# Editing an antibody Fv against ribosomal protein uL6

An arginine on a β-strand stood out among the threonines and acidic side chains of the binding site. The target was large ribosomal subunit protein uL6 from Methanomicrobiales, and the binder was an antibody Fv. All structures and binding effects described here were predicted, not measured.

Target sequence: MGITRRVEIPPGVDVTLEESVLTVSGPKGTLTRSMRFPQIDVTLEDGELVVSTTSDKKRFLAMSGTLEALAKSMIQGVAEGYEYRMKVVYSHFPIQLKLQGNRLEINNFLGEKQPRIAKILEGVTVKLGNDEVVLTGIDREKVGNTAANIEHATRITKRDPRVFQDGIYITERA

Starting Fv: VH: EVTLKESGPALVKPTQTLTLTCTFSGFSLSTSPVNVGWIRQPPGKALEWLANIYRRDIKNYNPSLKNRLTISKDTSKNQVVLTMTNMDPVDTATYYCARLLGSFASVWGQGTMVTVSS VL: DIQMTQSPSSLSASVGDRVTITCLASEDVDQNLAWYQQKPGKAPKLLIYAADHLKSGVPSRFSGSGSGTDYTLTISSLQPEDFATYYCQQAYGLSQTFGGGTKVEIK

Computed backbone of the complex, before any changes:
């Protein structure tokens, strides 16, 4: 009858819950999110976050899983952070990358004179390396969406992609 | 009833360091730690967040002011202290402390006006 | 840094009117949004947190809604004590920013 899901709180991570607002803090920063949903109880018990429902309805069972996953994601983010690694690929026209505030300028893509632009979401740090882009941050979704913005900015639309495979691609997620 | 009161100088000269104190009443920081934030408001302008201090002494600062701000707790005096270095006339504002619900400012002090001029 | 665009900057309304105030965030703030009321010479007062959670003691004529980047504060039937300036705030982890404010004035 219903389900109970438990999320372990690792050492070095502080979790508080007040009026259904969860605050998760660790070495990498702080994240805050409301955990209030109908028919779902969230409590802190002796080193664990407990997400439970007495309902057997699929909607509430699924949402309890979603809240569990969100809490785990927040804990990992503030404890260790998230990292995406991307590889810069070109054959003839060397891609030139420039960070400008919250924008990544991707110059000389397929020899194009206009730069391709990807937005860097708040909280995401970009490190440019030797044909590599490394994205880090405490919010999994922001890091992932920034990586997607970079990948999408280098989509090839006017050439045969079996011949032209230039771009910036996600290679590792951690 | 939990209340907060800001205290500090009303006038500061440019380049000086501002120290503001937030004193809690109706609540003990030593027995029931809470999250505290500082917000300022220049005359006639919008609110600007400065810093939060969470339980277990975890701190978060406005990135544009990070190198000028220090926030700390003094639980023996039931106080939270904000220090802001290198004050400038543009820093003239009413300064508020607040008890946080998560990162939302749920209970505000009355504010203290700080004027920065020579 | 997440920018908050609040509109309108001011409005005039009569007692009993339905009032809506909007906040647009430059990025998804994932329900980490609050609304505050401020009267002249007074500290702000929290009305709504987590986009749609009514703070205890706040009248039920106040409500919040929205998701992603678009958020709304609604006053269903304006009362004389509601003439004030209203601010939204995103409280997403790393930085926190307020909207420019909406002054609600008596018509």
């Amino acid at each position: 009858m219903g389900i109970t899901r438990r999320v372990e709180i690792p050492p070095g991570v502080d979790v508080t819950l007040e009026e259904s607002v969860l605050t998760v803090s660790g070495p990498k920063g702080t994240l805050t999110r409301s955990m209030r949903f109908p028919q779902i109880d969230v409590t802190l018990e002796d080193g664990e976050l407990v997400v439970s429902t007495t309902s057997d309805k699929k909607r509430f069972l699924a949402m309890s899983g979603t809240l569990e996953a969100l809490a785990k994601s927040m804990i990992q983010g503030v404890a260790e952070g998230y990292e995406y690694r991307m590889k810069v690929v070109y054959s003839h026209f060397p891609i030139q990358l420039k960070l400008q505030g919250n924008r990544l300028e991707i110059n000389n893509f397929l020899g194009e004179k206009q730069p391709r632009i990807a937005k860097i979401l708040e909280g995401v740090t970009v490190k440019l390396g030797n044909d590599e882009v490394v994205l880090t941050g405490i919010d999994r979704e922001k890091v992932g969406n920034t990586a997607a913005n970079i990948e999408h900015a280098t989509r090839i639309t006017k050439r045969d992609p079996r011949v032209f495979q230039d771009g910036i691609y996600i290679t590792e997620r951690a | 009833e939990v209340t907060l009161k800001e205290s500090g100088p009303a006038l500061v000269k440019p380049t000086q360091t501002l120290t503001l104190t937030c004193t809690f009443s109706g609540f003990s920081l030593s027995t029931s730690p809470v999250n505290v934030g500082w917000i300022r408001q220049p005359p006639g302008k919008a609110l600007e967040w400065l810093a939060n201090i969470y339980r277990r002494d975890i701190k978060n600062y406005n990135p544009s002011l990070k190198n000028r701000l220090t926030i700390s707790k003094d639980t023996s005096k039931n106080q939270v202290v904000l220090t802001m270095t290198n004050m400038d006339p543009v820093d003239t504002a009413t300064y508020y402390c607040a008890r946080l619900l998560g990162s939302f400012a749920s209970v505000w002090g009355q504010g203290t006006m700080v004027t920065v001029s020579s | 840094d997440i920018q908050m665009t609040q509109s309108p900057s001011s409005l005039s309304a009569s007692v009993g009117d339905r009032v809506t105030i909007t906040c647009l965030a430059s990025e998804d703030v994932d329900q980490n949004l609050a609304w505050y009321q401020q009267k002249p010479g007074k500290a702000p007062k929290l009305l709504i947190y987590a986009a749609d959670h009514l703070k205890s003691g706040v009248p039920s004529r106040f409500s919040g809604s929205g998701s992603g980047t678009d958020y709304t504060l609604t006053i269903s039937s304006l009362q004389p004590e509601d003439f004030a300036t209203y601010y939204c705030q995103q409280a997403y982890g790393l930085s926190q920013t307020f909207g420019g404010g909406t002054k609600v004035e008596i018509k």

Numbering ran sequentially along each chain. Binder residues are labelled VH or VL, and the rest belong to the target. Each mutant was compared with the parent sequence, meaning the best design at that point.

## VL D30Q, Y92E, G93Q and S95Y

When VL D30Q, Y92E, G93Q and S95Y were made, predicted binding went down sharply. VL Q30 replaced a salt bridge to target R33 with a hydrogen bond. VL E92 bridged to K142 but set a negative charge beside D139, the tyrosine's former hydrogen-bond partner. VL Q93 reached L31, while VL Y95 lost the hydrogen bond to E122. No single edit could be blamed, and none was kept.

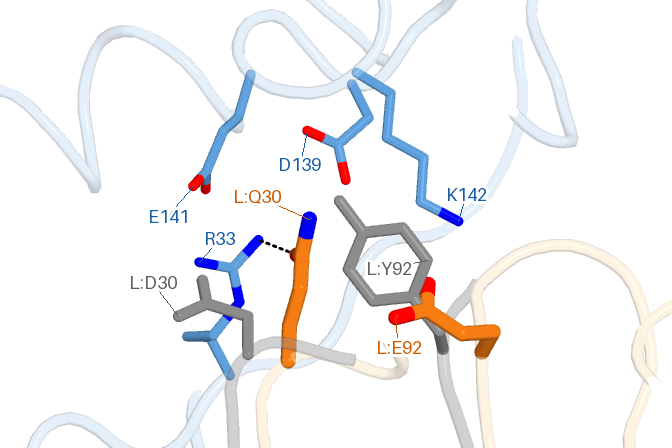
VL D30Q and Y92E near target R33, D139 and K142, with old side chains gray, new ones orange and target residues blue. The close-ups each come from a single predicted structure, whose polar contacts are dashed; a bond that most other predictions lack is treated as absent in the text.

## VH Y54I and R55K

As a variant of the parent sequence, VH Y54I with R55K was a weaker predicted binder. VH I54 still rested against target T30. VH K55 stayed against D14 and T16 but lacked the salt bridge to D14, suggesting that arginine's reach and forked tip mattered beyond its charge. The parent sequence was retained.

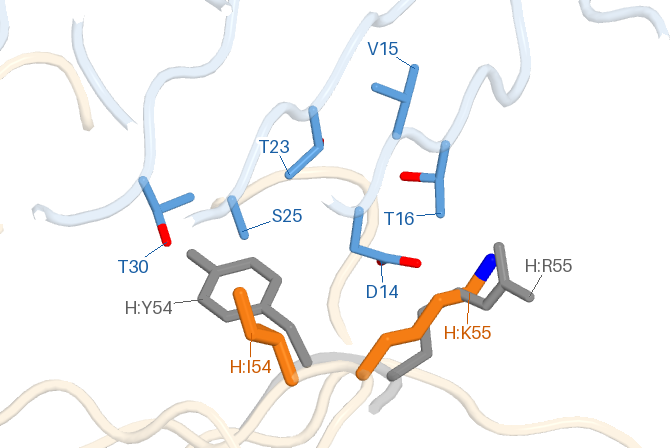
VH R55K and Y54I near target D14, T16 and T30.

## VL N32S, Y49K, D52Y and G93K

Edited by VL N32S, Y49K, D52Y and G93K, the Fv was expected to bind far less strongly. In the parent, VL Y49 hydrogen-bonded to target E19 and lay against V21, while the other edited positions made little contact. The mutant could not be placed reliably on the target, leaving the cause unresolved, and it was discarded.

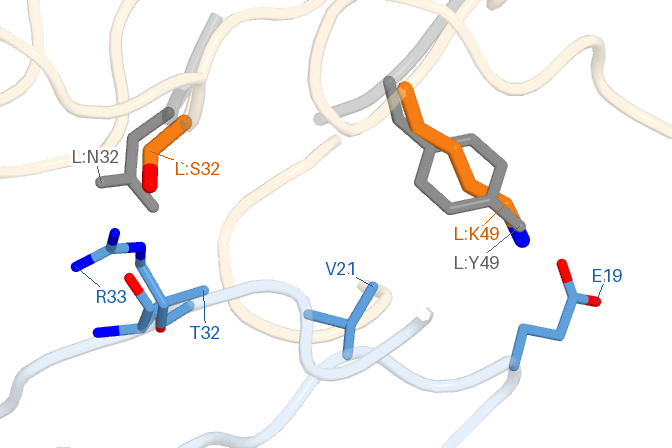
VL Y49K and N32S, overlaid on the parent's pose, near target E19, V21, T32 and R33.

## VH L100Y and L101M

The binder was next modified through VH L100Y and L101M, and its computed affinity fell. VH Y100, like the leucine, only grazed target E18. VH M101 kept E18 and E19 but lost V21, a hydrophobic contact that may suit a branched side chain better. Packing on T16 and R33 also lapsed elsewhere. Neither edit was kept.

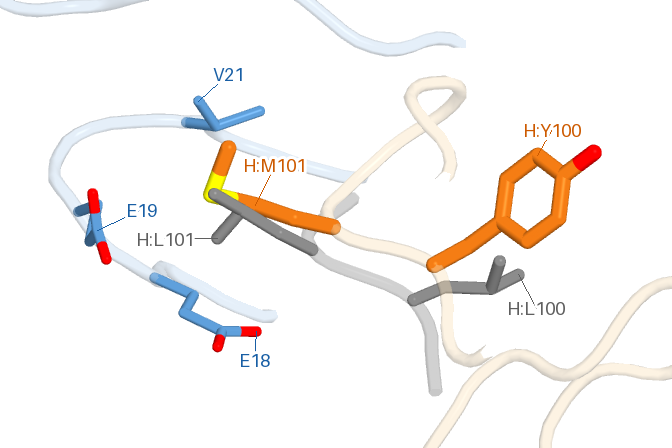
VH L101M and L100Y near target E18, E19 and V21.

## VH L101I and VL N32S

With VH L101I and VL N32S in place, predicted binding stayed about level. VH I101 preserved the leucine's contacts with target E18, E19 and V21, and VL S32 remained marginal to T32 and R33. New contacts from VH F104 to V21 and VL Y92 to R33 brought no clear benefit, so the parent sequence stood.

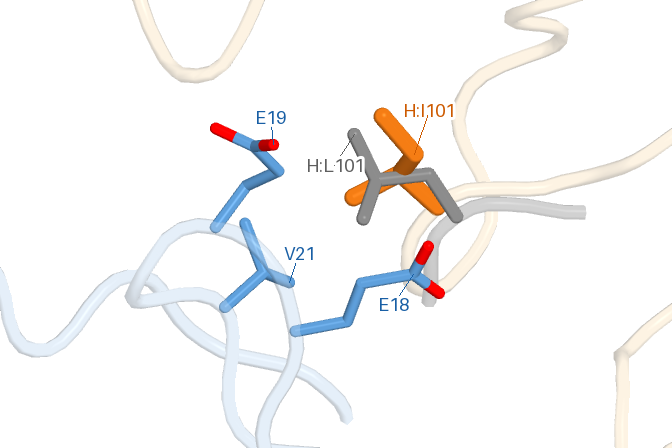
VH L101I beside target E18, E19 and V21.

## VL G93H and L94Q

Relative to the parent sequence, the VL G93H and L94Q mutant was modelled as a stronger binder. Where glycine had made no lasting contact, VL H93 lay against target L31 and hydrogen-bonded to D139. VL Q94 met I138, whereas the leucine had met G123. Filling the space beside L31 plausibly helped, although the edits were not separated. Both were carried forward.

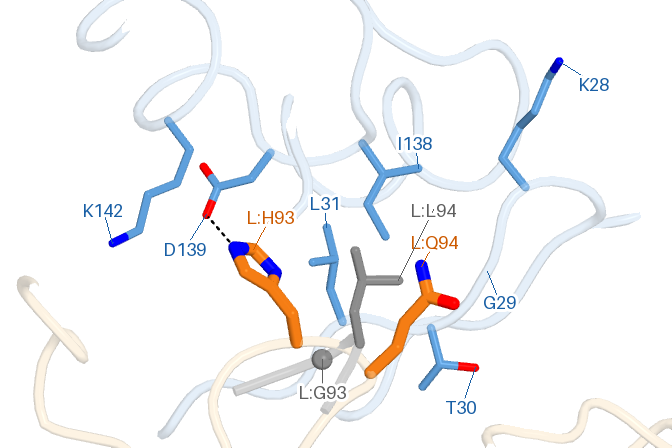
VL L94Q and G93H near target L31, I138 and D139.

## VH N35F and VL H93T

Once edited by VH N35F and VL H93T, the Fv was predicted to bind more strongly. VH F35 covered target T16 and T23, whose methyl groups can support an aromatic ring; the asparagine had scarcely reached T23. VL T93 gave up D139 but lay along T30, L31 and T32 and hydrogen-bonded to the T30 backbone. Either edit could have contributed, and both entered the parent sequence.

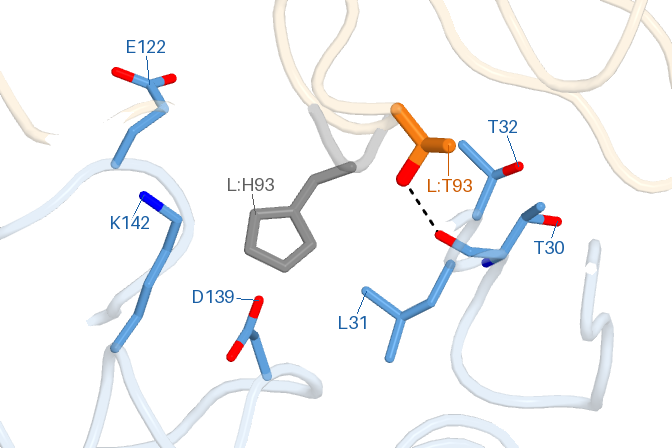
VL H93T near target T30, L31, T32 and D139.

## VH I58F, L101I and S103T with VL D30S

Modification through VH I58F, L101I and S103T with VL D30S raised the computed affinity. VH F58 exchanged a contact with target G29 for a broader footing on D14, S25 and G26. VH T103 settled against T32, which serine had only brushed, and VH I101 kept the leucine's partners. VL S30 traded the R33 salt bridge for a backbone hydrogen bond and removed a negative charge near E141. Closer packing and less repulsion may both have helped, and all four edits were adopted.

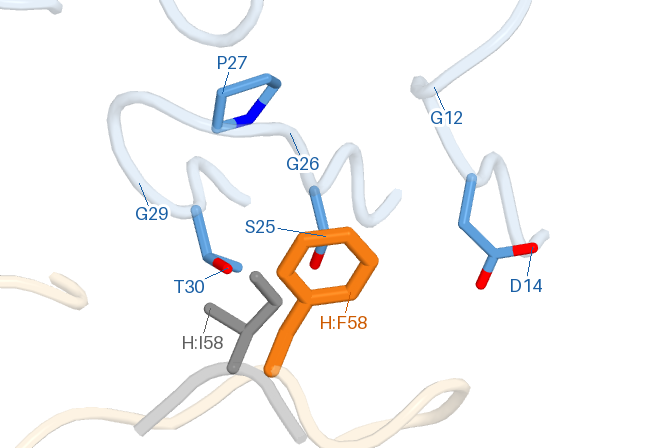
VH I58F near target D14, S25, G26 and G29.

## VH F58N and VL T93M

When VH F58N and VL T93M were introduced, predicted binding went down. VH N58 made only glancing contact where the ring had rested, and VL M93 lost the threonine's hold on target T30, L31 and T32, including the backbone hydrogen bond. Either loss could explain the decline. The parent sequence was unchanged.

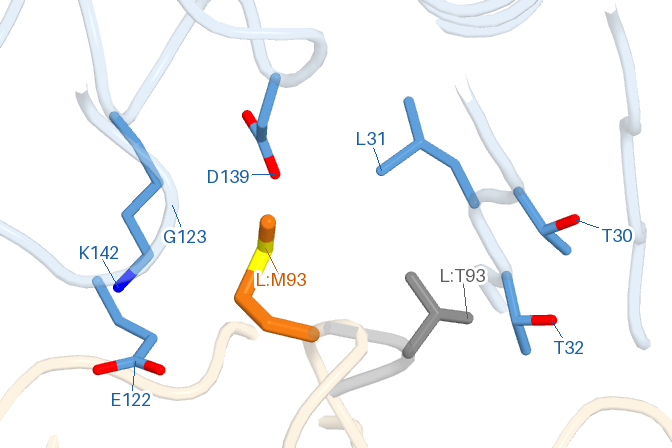
VL T93M near target T30, L31 and T32.

## VH N60H and VL E27K

As a variant of the parent sequence, VH N60H with VL E27K was a far weaker predicted binder. VH N60 had been peripheral, but VL E27 had formed a salt bridge with target K142 and a hydrogen bond to the E122 backbone. Charge reversal beside K142 was a plausible cause, though no dependable pose was available to confirm it. The mutant was set aside.

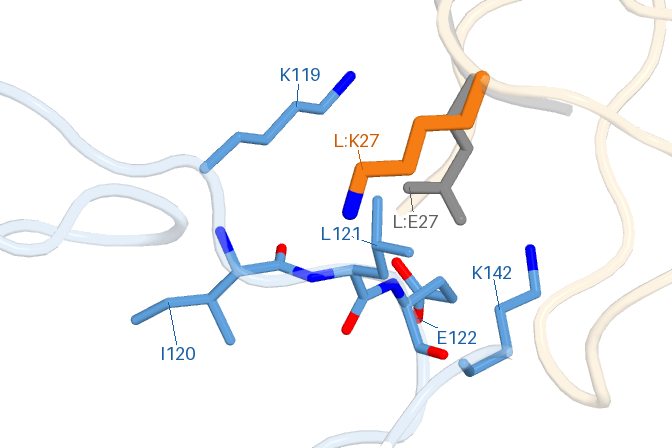
VL E27K, overlaid on the parent's pose, near target L121, E122 and K142.

## VH R55M and G102A

Edited by VH R55M and G102A, the Fv was expected to bind much less strongly. Methionine could supply neither the salt bridge from VH R55 to target D14 nor its hydrogen bond to T16. The added methyl of VH A102 might also have crowded V21, T23 or T32. Both explanations remained tentative because the mutant's placement was uncertain, and neither edit was kept.

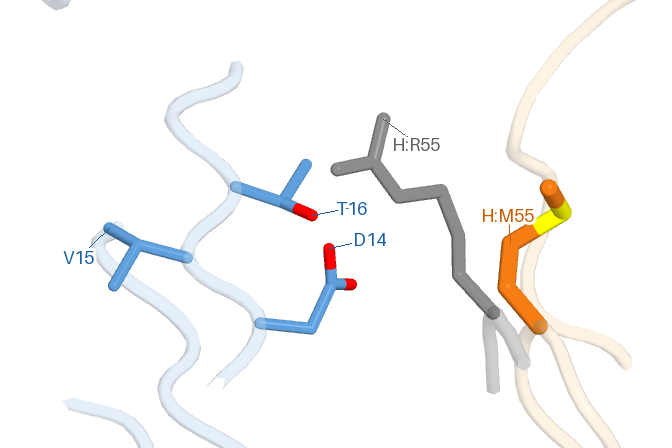
VH R55M, overlaid on the parent's pose, near target D14, V15 and T16.

## VH F58N and VL E27Y

The binder was then modified through VH F58N and VL E27Y, and its modelled affinity fell. This time VH N58 hydrogen-bonded to target T30 and the backbones of G26 and G29. VL Y27 lay against K119 and L121 but lost the bonds to K142 and E122, and VL D1 and I2 also released E122. The new contacts apparently did not repay the loss of the VH ring and the VL carboxylate, so the parent sequence stood.

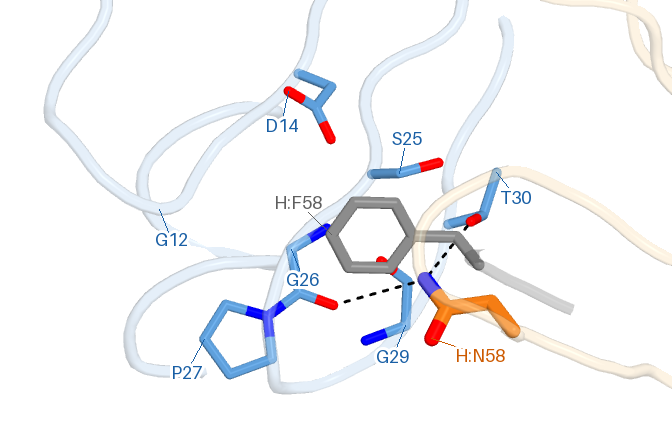
VH F58N near target G26, G29 and T30.

## VL N32S and Y92D

When VL N32S and Y92D were made, predicted binding held roughly steady. VL S32 lost only marginal contacts. VL D92 exchanged the tyrosine's packing and hydrogen bond for a salt bridge to target K142, which may have offset both those losses and repulsion from D139. An acid was thus tolerated at VL 92 in this setting, but the edits were not adopted.

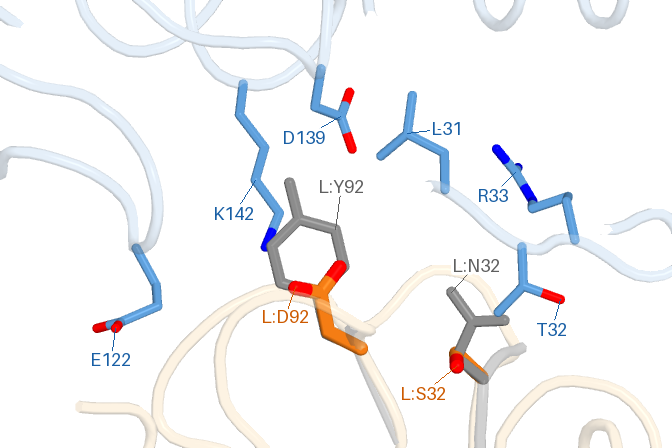
VL Y92D and N32S near target R33, D139 and K142.

## VH F58I and T103A with VL T93G and Q94M

Compared with the parent sequence, the mutant bearing VH F58I and T103A with VL T93G and Q94M was a much weaker predicted binder. VH I58 retained only target S25, VH A103 hardly reached T32, and VL G93 no longer engaged T30 to T32. VL M94 still met I138. The accumulated loss of strand contacts probably accounted for the drop, and the mutant was discarded.

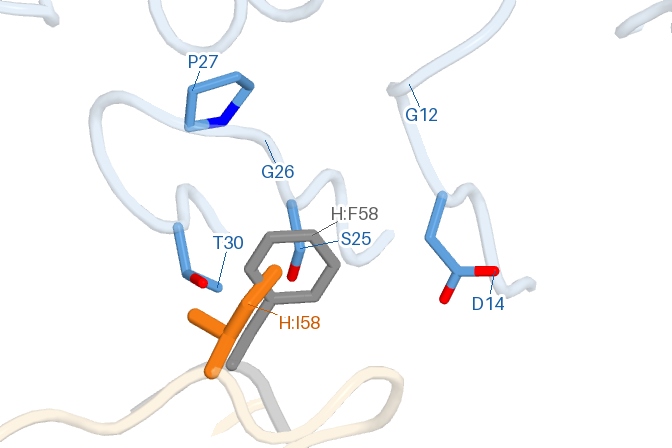
VH F58I near target D14, S25 and G26.

## The final design and the target's preferences

The best design came from the eighth mutant and carried VH N35F, I58F, L101I and S103T with VL D30S, G93T and L94Q. It was predicted to bind far better than the starting Fv, through a confidently modelled interface.

Final Fv: VH: EVTLKESGPALVKPTQTLTLTCTFSGFSLSTSPVFVGWIRQPPGKALEWLANIYRRDFKNYNPSLKNRLTISKDTSKNQVVLTMTNMDPVDTATYYCARLIGTFASVWGQGTMVTVSS VL: DIQMTQSPSSLSASVGDRVTITCLASEDVSQNLAWYQQKPGKAPKLLIYAADHLKSGVPSRFSGSGSGTDYTLTISSLQPEDFATYYCQQAYTQSQTFGGGTKVEIK

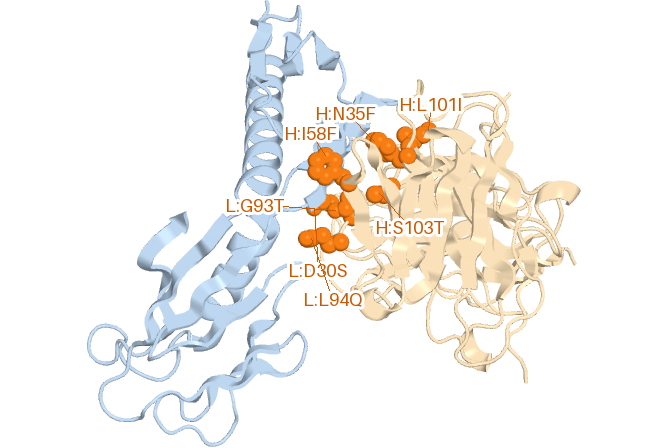
The final complex, with the target pale blue, the binder pale orange and side chains that differ from the start as orange spheres.

The predictions favored keeping charged anchors: arginine at VH 55 against target D14, and glutamate at VL 27 against K142 and the E122 backbone. Along the target's strands, they favored phenylalanine at VH 35 over T16 and T23 and at VH 58 over S25 and G26, with threonines at VL 93 and VH 103 along T30 to T32. Leucine or isoleucine suited VH 101 beside V21. The preferred design also had a neutral serine at VL 30, tyrosine at VL 49 and glutamine at VL 94.

Because edits were always combined, these positional preferences remained inferences. The predictions argued against replacing either anchor, even with lysine at VH 55, against removing the VH 58 ring, and against methionine at VH 101 or glycine or methionine at VL 93.